Side-chain replacements in a minibinder against an Fe-S cluster assembly protein

The target was an Fe-S cluster assembly protein from Enterobacterales.

Target sequence: MKNDITKNIHYISTKHVSWNGLTLTDAAAQQILHLKNKDPNILGLKVTIKKSGCAGFTYLMDKVISLDDNILMYEHNGAKLFVPLYAMPFIDGTELDYVREGLNHMFKFNNPQAQHSCGCGESFSI

Starting minibinder: SEEEARERYIEILREAISLLEALDEIEAEEIRERLREIVEKAERLARENEAMRDEAYKLAYDLNPFLEYAKDKEEQLWYQKPTLRKLKRWLAEQ

Computed backbone of the complex, before any changes:
Amino acid sequence: MKNDITKNIHYISTKHVSWNGLTLTDAAAQQILHLKNKDPNILGLKVTIKKSGCAGFTYLMDKVISLDDNILMYEHNGAKLFVPLYAMPFIDGTELDYVREGLNHMFKFNNPQAQHSCGCGESFSI
Amino acid sequence: SEEEARERYIEILREAISLLEALDEIEAEEIRERLREIVEKAERLARENEAMRDEAYKLAYDLNPFLEYAKDKEEQLWYQKPTLRKLKRWLAEQ
Repeated sequence: MKNDITKNIHYISTKHVSWNGLTLTDAAAQQILHLKNKDPNILGLKVTIKKSGCAGFTYLMDKVISLDDNILMYEHNGAKLFVPLYAMPFIDGTELDYVREGLNHMFKFNNPQAQHSCGCGESFSI
Repeated sequence: SEEEARERYIEILREAISLLEALDEIEAEEIRERLREIVEKAERLARENEAMRDEAYKLAYDLNPFLEYAKDKEEQLWYQKPTLRKLKRWLAEQ
């Protein structure tokens, strides 16, 4: 299924969207589907940002139960990733991966726009 | 003509770039007012001219964060670099 990018864009139609979009690796998609299987109310995961004192911005992830206005959706293998429009200028082009770090697994953000990262990799600057 | 529409698009695009380059020097509400005018110019170009319709609407869309989500000067400055980077790329492609 192609992404339903503009259903949540109230200002401009889909044909004129300039975003490249976000992608999911197979591993990230499988983890999202795993979460959805455990809680059928979950539609997918949302990625956004907040201002950070260290590197400028921090990625935030939340489970999505219901859709807000002005949100974009990207899909891979049935797994859904949602991004609010306000975050797109900072994270457009990001690949979301799910990787093993020691004994734990975690989502990893591969953002081509990021120029600096603080030690944990969860913060970045443009 | 197609060339007239393209020249008008470039004019609007340059106006947006110049405004955003001066972001630090202009009050936040004035930035919003002038960006709203630029968006309206782009939307009018798109409605009246098929030749640059897609480009003009993309320009209007990419300026939306300043109007919709940047509540103060600090937040406007967050959006400055990524927006300018994209708009300057579009200008270079003309």

Every structure here was predicted and every outcome came from comparing the computed interfaces, so nothing was measured.

The first variant, p.Glu68Lys/p.Gln80Arg, changed one residue in binder helix 3 and one in helix 4, neither in steady contact with the target. It ranked higher than the start and became the reference, the design on which further replacements were made and judged. Lys68 grazed target Asn70, Arg80 found no lasting partner, and binder Tyr61 gained packing against target His16. These contacts did not clearly explain the gain, although the added positive charge may have mattered.

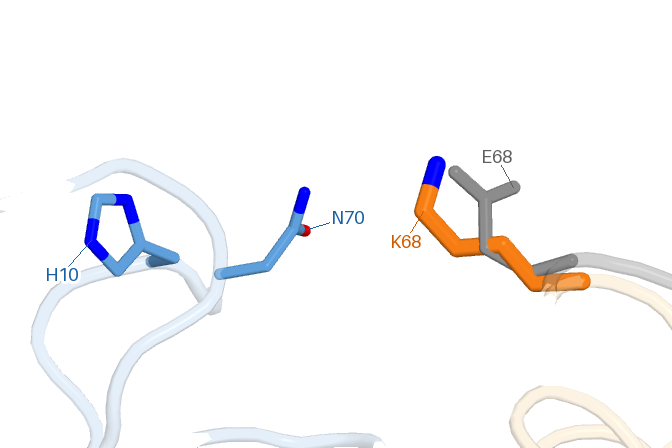
The p.Glu68Lys replacement, with the old side chain in gray, the new one in orange, and target His10 and Asn70 in blue. Throughout, dashed lines are the polar contacts of just the one model drawn; the text counts only contacts that most of the models share.

In p.Tyr57Ser/p.Lys86Ser, serines replaced a helix 3 tyrosine resting on target His16 and a helix 4 lysine brushing target Ser18, Trp19 and Asp92. The pair was computed to be strongly unfavorable. No reliable binding arrangement emerged, perhaps because serine was too short to reach either patch.

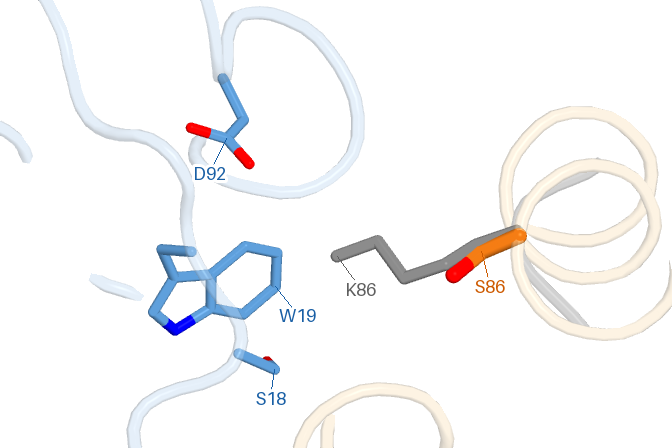
The p.Lys86Ser replacement, overlaid on the reference pose, with target Ser18, Trp19 and Asp92.

Both helix 4 residues changed in p.Tyr79Leu/p.Pro82Val lay against target Pro89 and Phe90, and the tyrosine also hydrogen-bonded to the backbone of target Tyr86. This variant ranked far lower and could not be placed with confidence. A leucine side chain cannot make that hydrogen bond, though the valine might equally have disturbed the fit.

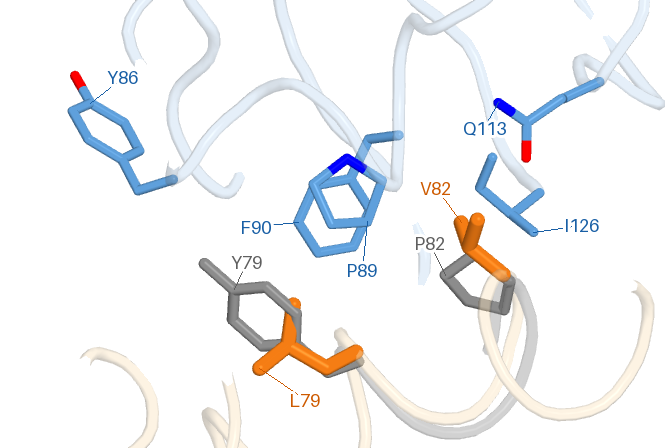
The p.Tyr79Leu/p.Pro82Val pair, overlaid on the reference pose, with target Tyr86, Pro89 and Phe90.

With p.Tyr61Gln/p.Trp78Leu, two aromatics were exchanged, one in helix 3 against target His16 and one in helix 4 against target Lys51 and Phe90. The result ranked higher, and both replacements were carried forward. Gln61 still met His16, while Leu78 kept only Lys51. Large rings were evidently dispensable here, but the contacts revealed neither why the design improved nor which replacement helped.

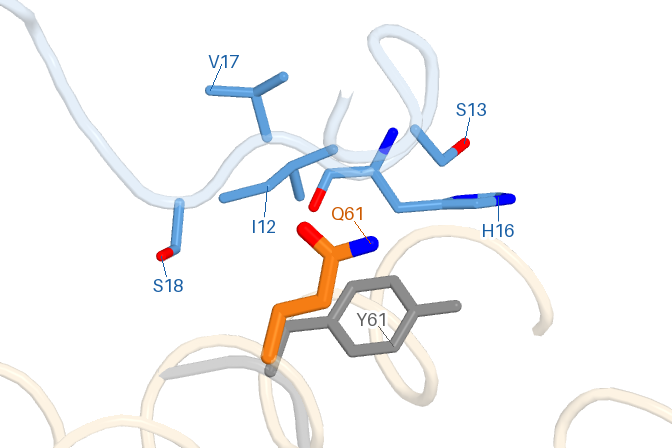
The p.Tyr61Gln replacement beside target Ile12, His16 and Ser18.

The single replacement p.Lys58Val shortened a helix 3 side chain that lay against target Ser18. It was computed to be highly unfavorable. Valine still reached Ser18 and binder Leu78 picked up target Phe90, but binder Pro65 lost target Trp19, Leu85 and Pro89. A beta-branched residue, generally a poor fit in a helix, may have shifted how helix 3 sat.

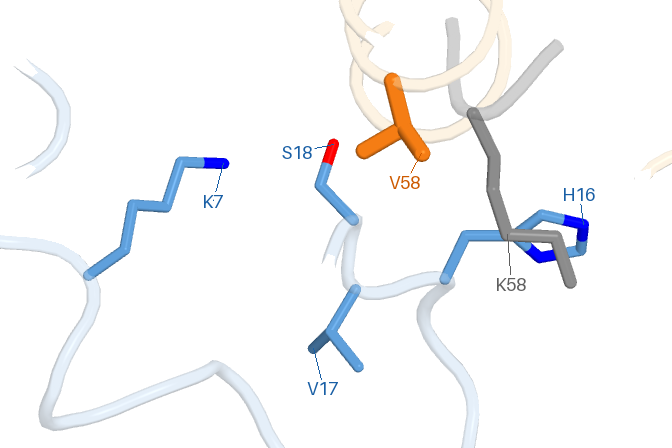
The p.Lys58Val replacement with target His16, Val17 and Ser18.

Next, p.Gln61Asn/p.Tyr69Ile altered two helix 3 contacts, the glutamine's with target His16 and the tyrosine's with target Leu85 and Tyr86. It ranked far below the reference, leaving the binder's placement uncertain. Either the shorter amide or the loss of a broad aromatic face could have been responsible.

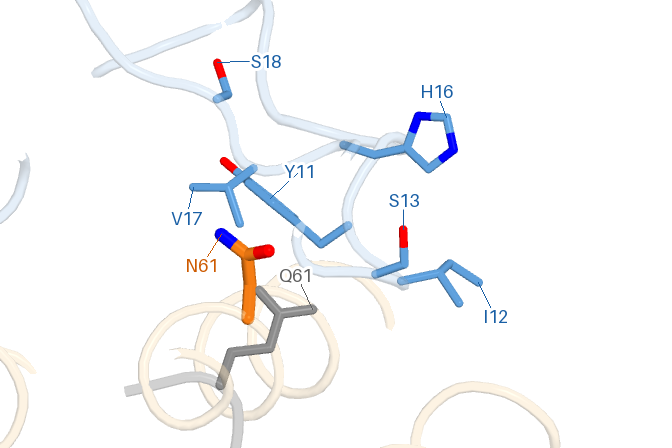
The p.Gln61Asn replacement near target Ile12, His16 and Ser18.

The variant p.Tyr57Ser/p.Tyr79Ile removed the helix 3 ring on target His16 and the helix 4 ring engaging target Tyr86, Pro89 and Phe90. The combination was computed to be very unfavorable, and no dependable complex was predicted. Each position had now featured in two large losses, suggesting that the tyrosines mattered, although neither was changed alone.

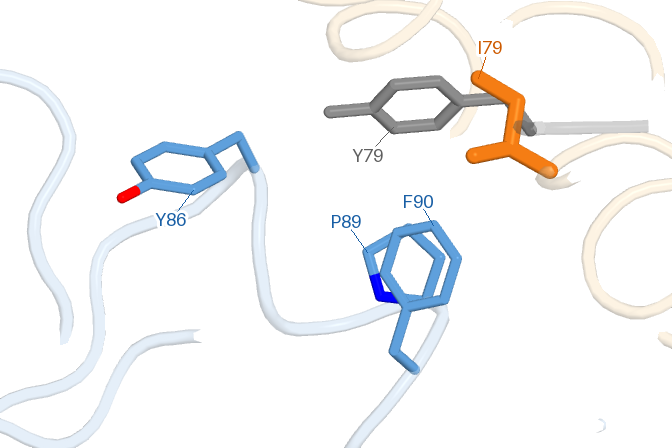
The p.Tyr79Ile replacement with target Tyr86, Pro89 and Phe90.

In p.Lys58Thr, a small polar residue took over from the lysine lying on target Ser18. This ranked much lower. Threonine touched target His16 and Ser18, but binder Tyr57 lost His16 and binder Pro65 lost target Leu85. Since threonine and valine share a short, branched shape, the likely problem was geometry more than polarity.

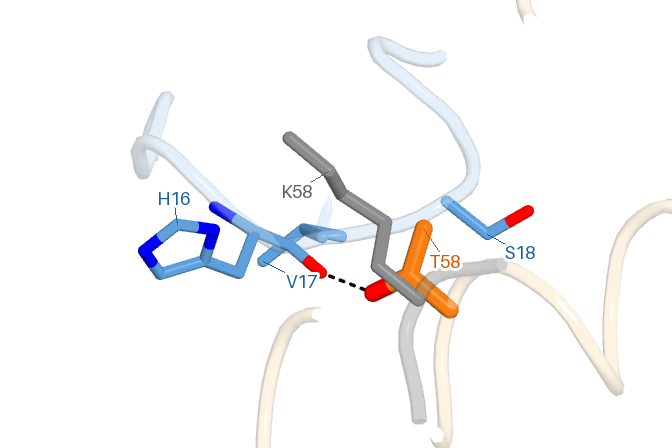
The p.Lys58Thr replacement beside target His16, Val17 and Ser18.

The pair p.Tyr69Met/p.Pro82Thr changed the helix 3 residue covering target Leu85 and Tyr86 and the helix 4 residue against target Pro89 and Phe90. Its computed effect was strongly unfavorable, with no trustworthy placement. Flexible methionine and polar threonine may have matched this nonpolar surface less well than the two rings had.

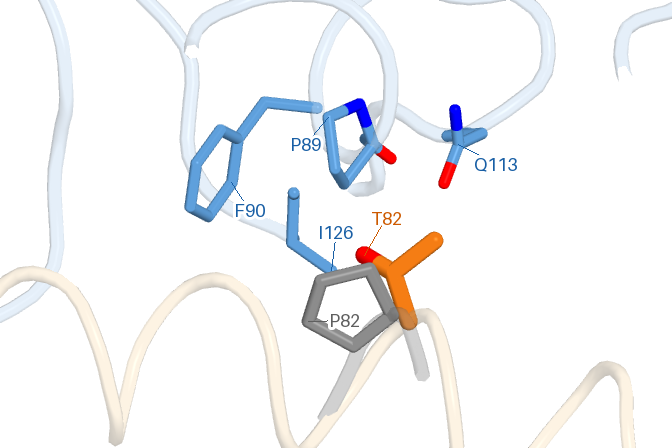
The p.Pro82Thr replacement, overlaid on the reference pose, with target Pro89, Phe90 and Ile126.

In helix 4, p.Lys81Ser replaced a lysine that leaned on target Ile126 and hydrogen-bonded to its backbone. The variant ranked lower. Serine made no persistent contact, presumably because it lacked the reach to meet the end of the target chain.

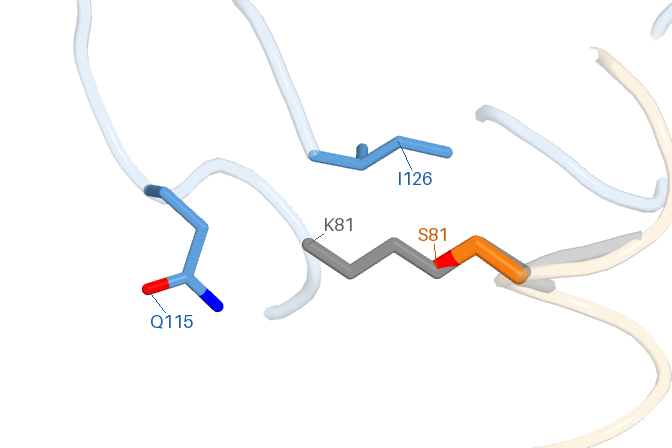
The p.Lys81Ser replacement with target Gln115 and Ile126.

The same link to target Ile126 was altered in p.Lys68Met/p.Lys81Asn, together with the helix 3 lysine that skimmed target Asn70. This was computed to be unfavorable. Met68 gained packing against target Leu85, but Asn81 had no steady partner. As with serine, losing Ile126 was a plausible cause, although the methionine's own effect was unresolved.

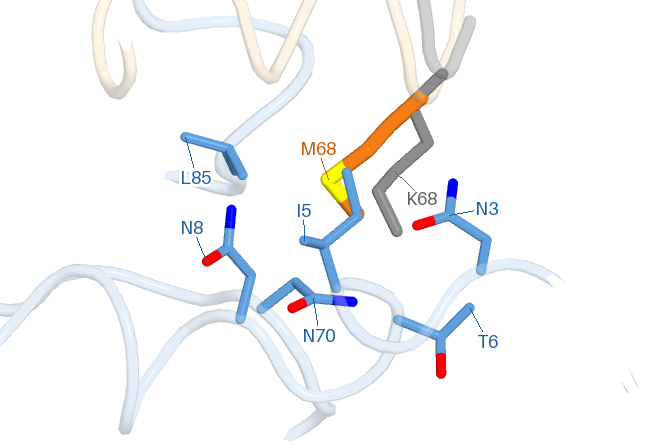
The p.Lys68Met replacement among target residues including Asn70 and Leu85.

With p.Arg85Ile, a hydrophobic residue replaced a helix 4 arginine in marginal contact with target Gln113, Gln115 and Ile126. The ranking was essentially unchanged, and the reference kept its arginine. Isoleucine held no steady contact, so those light touches probably contributed little at this stage.

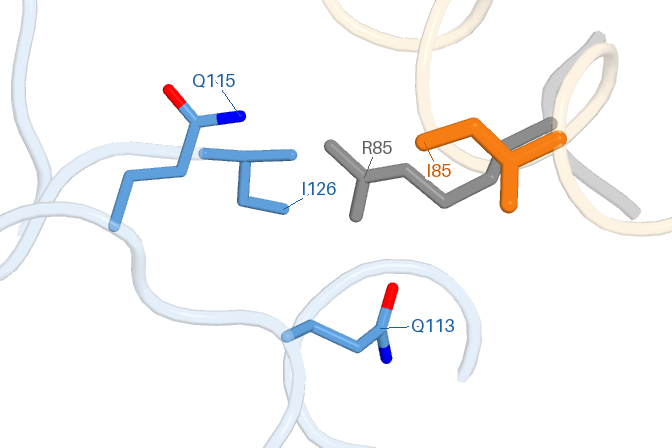
The p.Arg85Ile replacement with target Gln113, Gln115 and Ile126.

The replacement p.Pro65Val concerned a proline within helix 3, nestled against target Trp19, Leu85 and Pro89. It was computed to be favorable and entered the reference. Valine kept all three contacts, while binder Leu78, Pro82 and Lys86 gained packing against target Phe90, Ile126 and Trp19, respectively. Restoring a backbone amide hydrogen while staying small and nonpolar may have regularized helix 3 and let helix 4 settle closer.

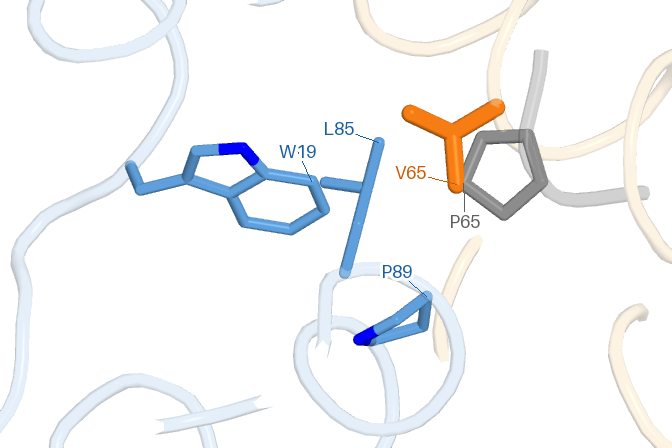
The p.Pro65Val replacement with target Trp19, Leu85 and Pro89.

In p.Gln61Tyr/p.Trp90Tyr, the original tyrosine returned to helix 3, where glutamine now only brushed target Thr14, Lys15, Val17 and Ser18, and another replaced a helix 4 tryptophan grazing Ser18. This variant ranked higher and became the reference. Tyr61 lay against target Thr14, Lys15, Ser18 and Trp19 and hydrogen-bonded to Trp19, while Tyr90 remained peripheral. Binder Lys86 gained a hydrogen bond to target Ser18, although Val65 lost target Leu85 and Pro89. The contacts pointed toward the ring and hydroxyl of Tyr61, but the two replacements were not separated.

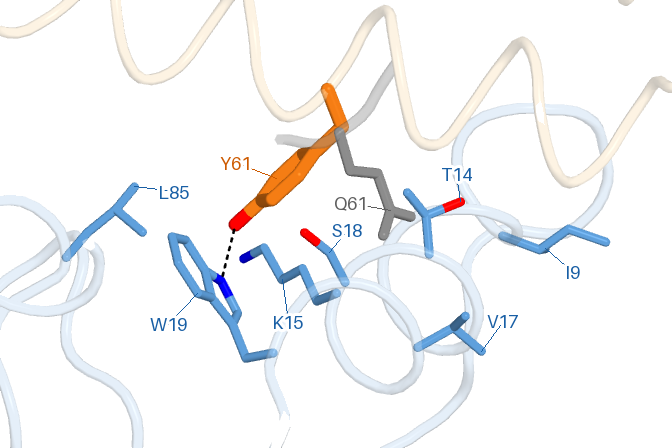
The p.Gln61Tyr replacement with target Thr14, Lys15, Ser18 and Trp19.

The variant p.Tyr79Leu/p.Lys86Met put nonpolar side chains at two helix 4 sites. The tyrosine had bonded to the backbone of target Tyr86 and covered Pro89 and Phe90, while the lysine had bonded to target Ser18 and rested on Trp19. It ranked far lower, without a convincing binding mode. Greasy bulk alone apparently could not stand in for side chains that both packed and hydrogen-bonded.

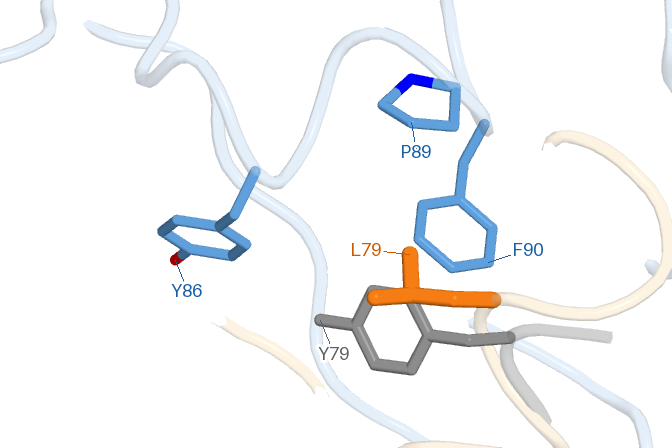
The p.Tyr79Leu replacement beside target Tyr86, Pro89 and Phe90.

In p.Tyr61Lys/p.Leu78Lys, lysines replaced the helix 3 ring on target Thr14, Lys15, Ser18 and Trp19 and the helix 4 leucine on target Phe57 and Phe90. The change was computed to be severely unfavorable, and the binder's position was unresolved. Burying charge against aromatic surfaces was a likely cost, as was losing the tyrosine's contacts.

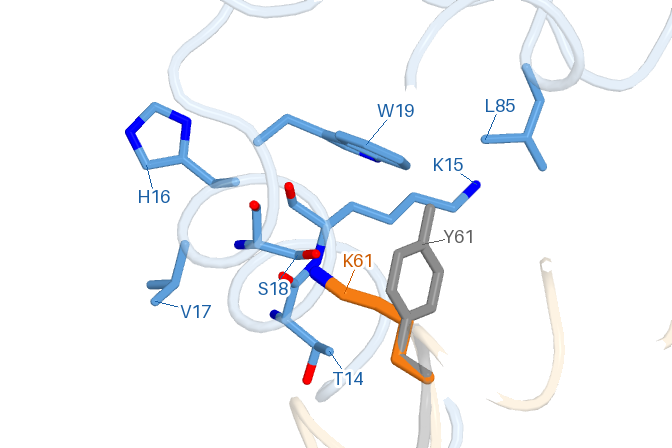
The p.Tyr61Lys replacement, overlaid on the reference pose, with target Thr14, Lys15, Ser18 and Trp19.

The best design overall carried p.Pro65Val/p.Glu68Lys/p.Trp78Leu/p.Gln80Arg/p.Trp90Tyr, with Tyr61 restored. It ranked far higher than the start, and its interface was predicted with confidence.

Final sequence: SEEEARERYIEILREAISLLEALDEIEAEEIRERLREIVEKAERLARENEAMRDEAYKLAYDLNVFLKYAKDKEEQLLYRKPTLRKLKRYLAEQ

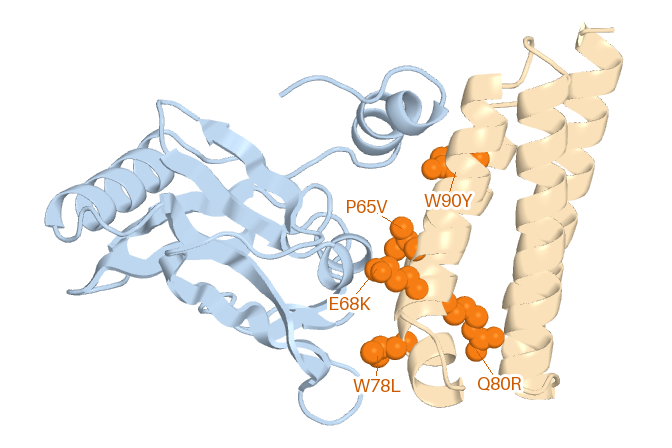
The whole final complex, with the target in pale blue, the binder in pale orange and side chains differing from the start as orange spheres.

Taken together, the predictions favored a binder whose helices 3 and 4 covered two target patches. Around target Ser18 and Trp19, they favored side chains combining packing with polar chemistry: a long, unbranched Lys58, Tyr61 (though glutamine was tolerated) and a hydrogen-bonding Lys86, with a small nonpolar Val65 in preference to proline. Over target Leu85, Tyr86, Pro89 and Phe90, they favored aromatic Tyr69, hydrophobic Leu78, compact Pro82, and Tyr79 with its bond to the target backbone. At the edge, binder Lys81 supplied the reach to target Ile126. Binder Asp62 hydrogen-bonded to target Ser18 and Glu74 formed a salt bridge with target Lys51, but neither was varied.

The clearest things to avoid were short, branched residues at binder position 58 and shortening at 81. On the less specific evidence of paired replacements, the predictions also disfavored removing the rings at 57, 69, 79 and 82, giving up the lysine at 86, and placing lysines at 61 and 78.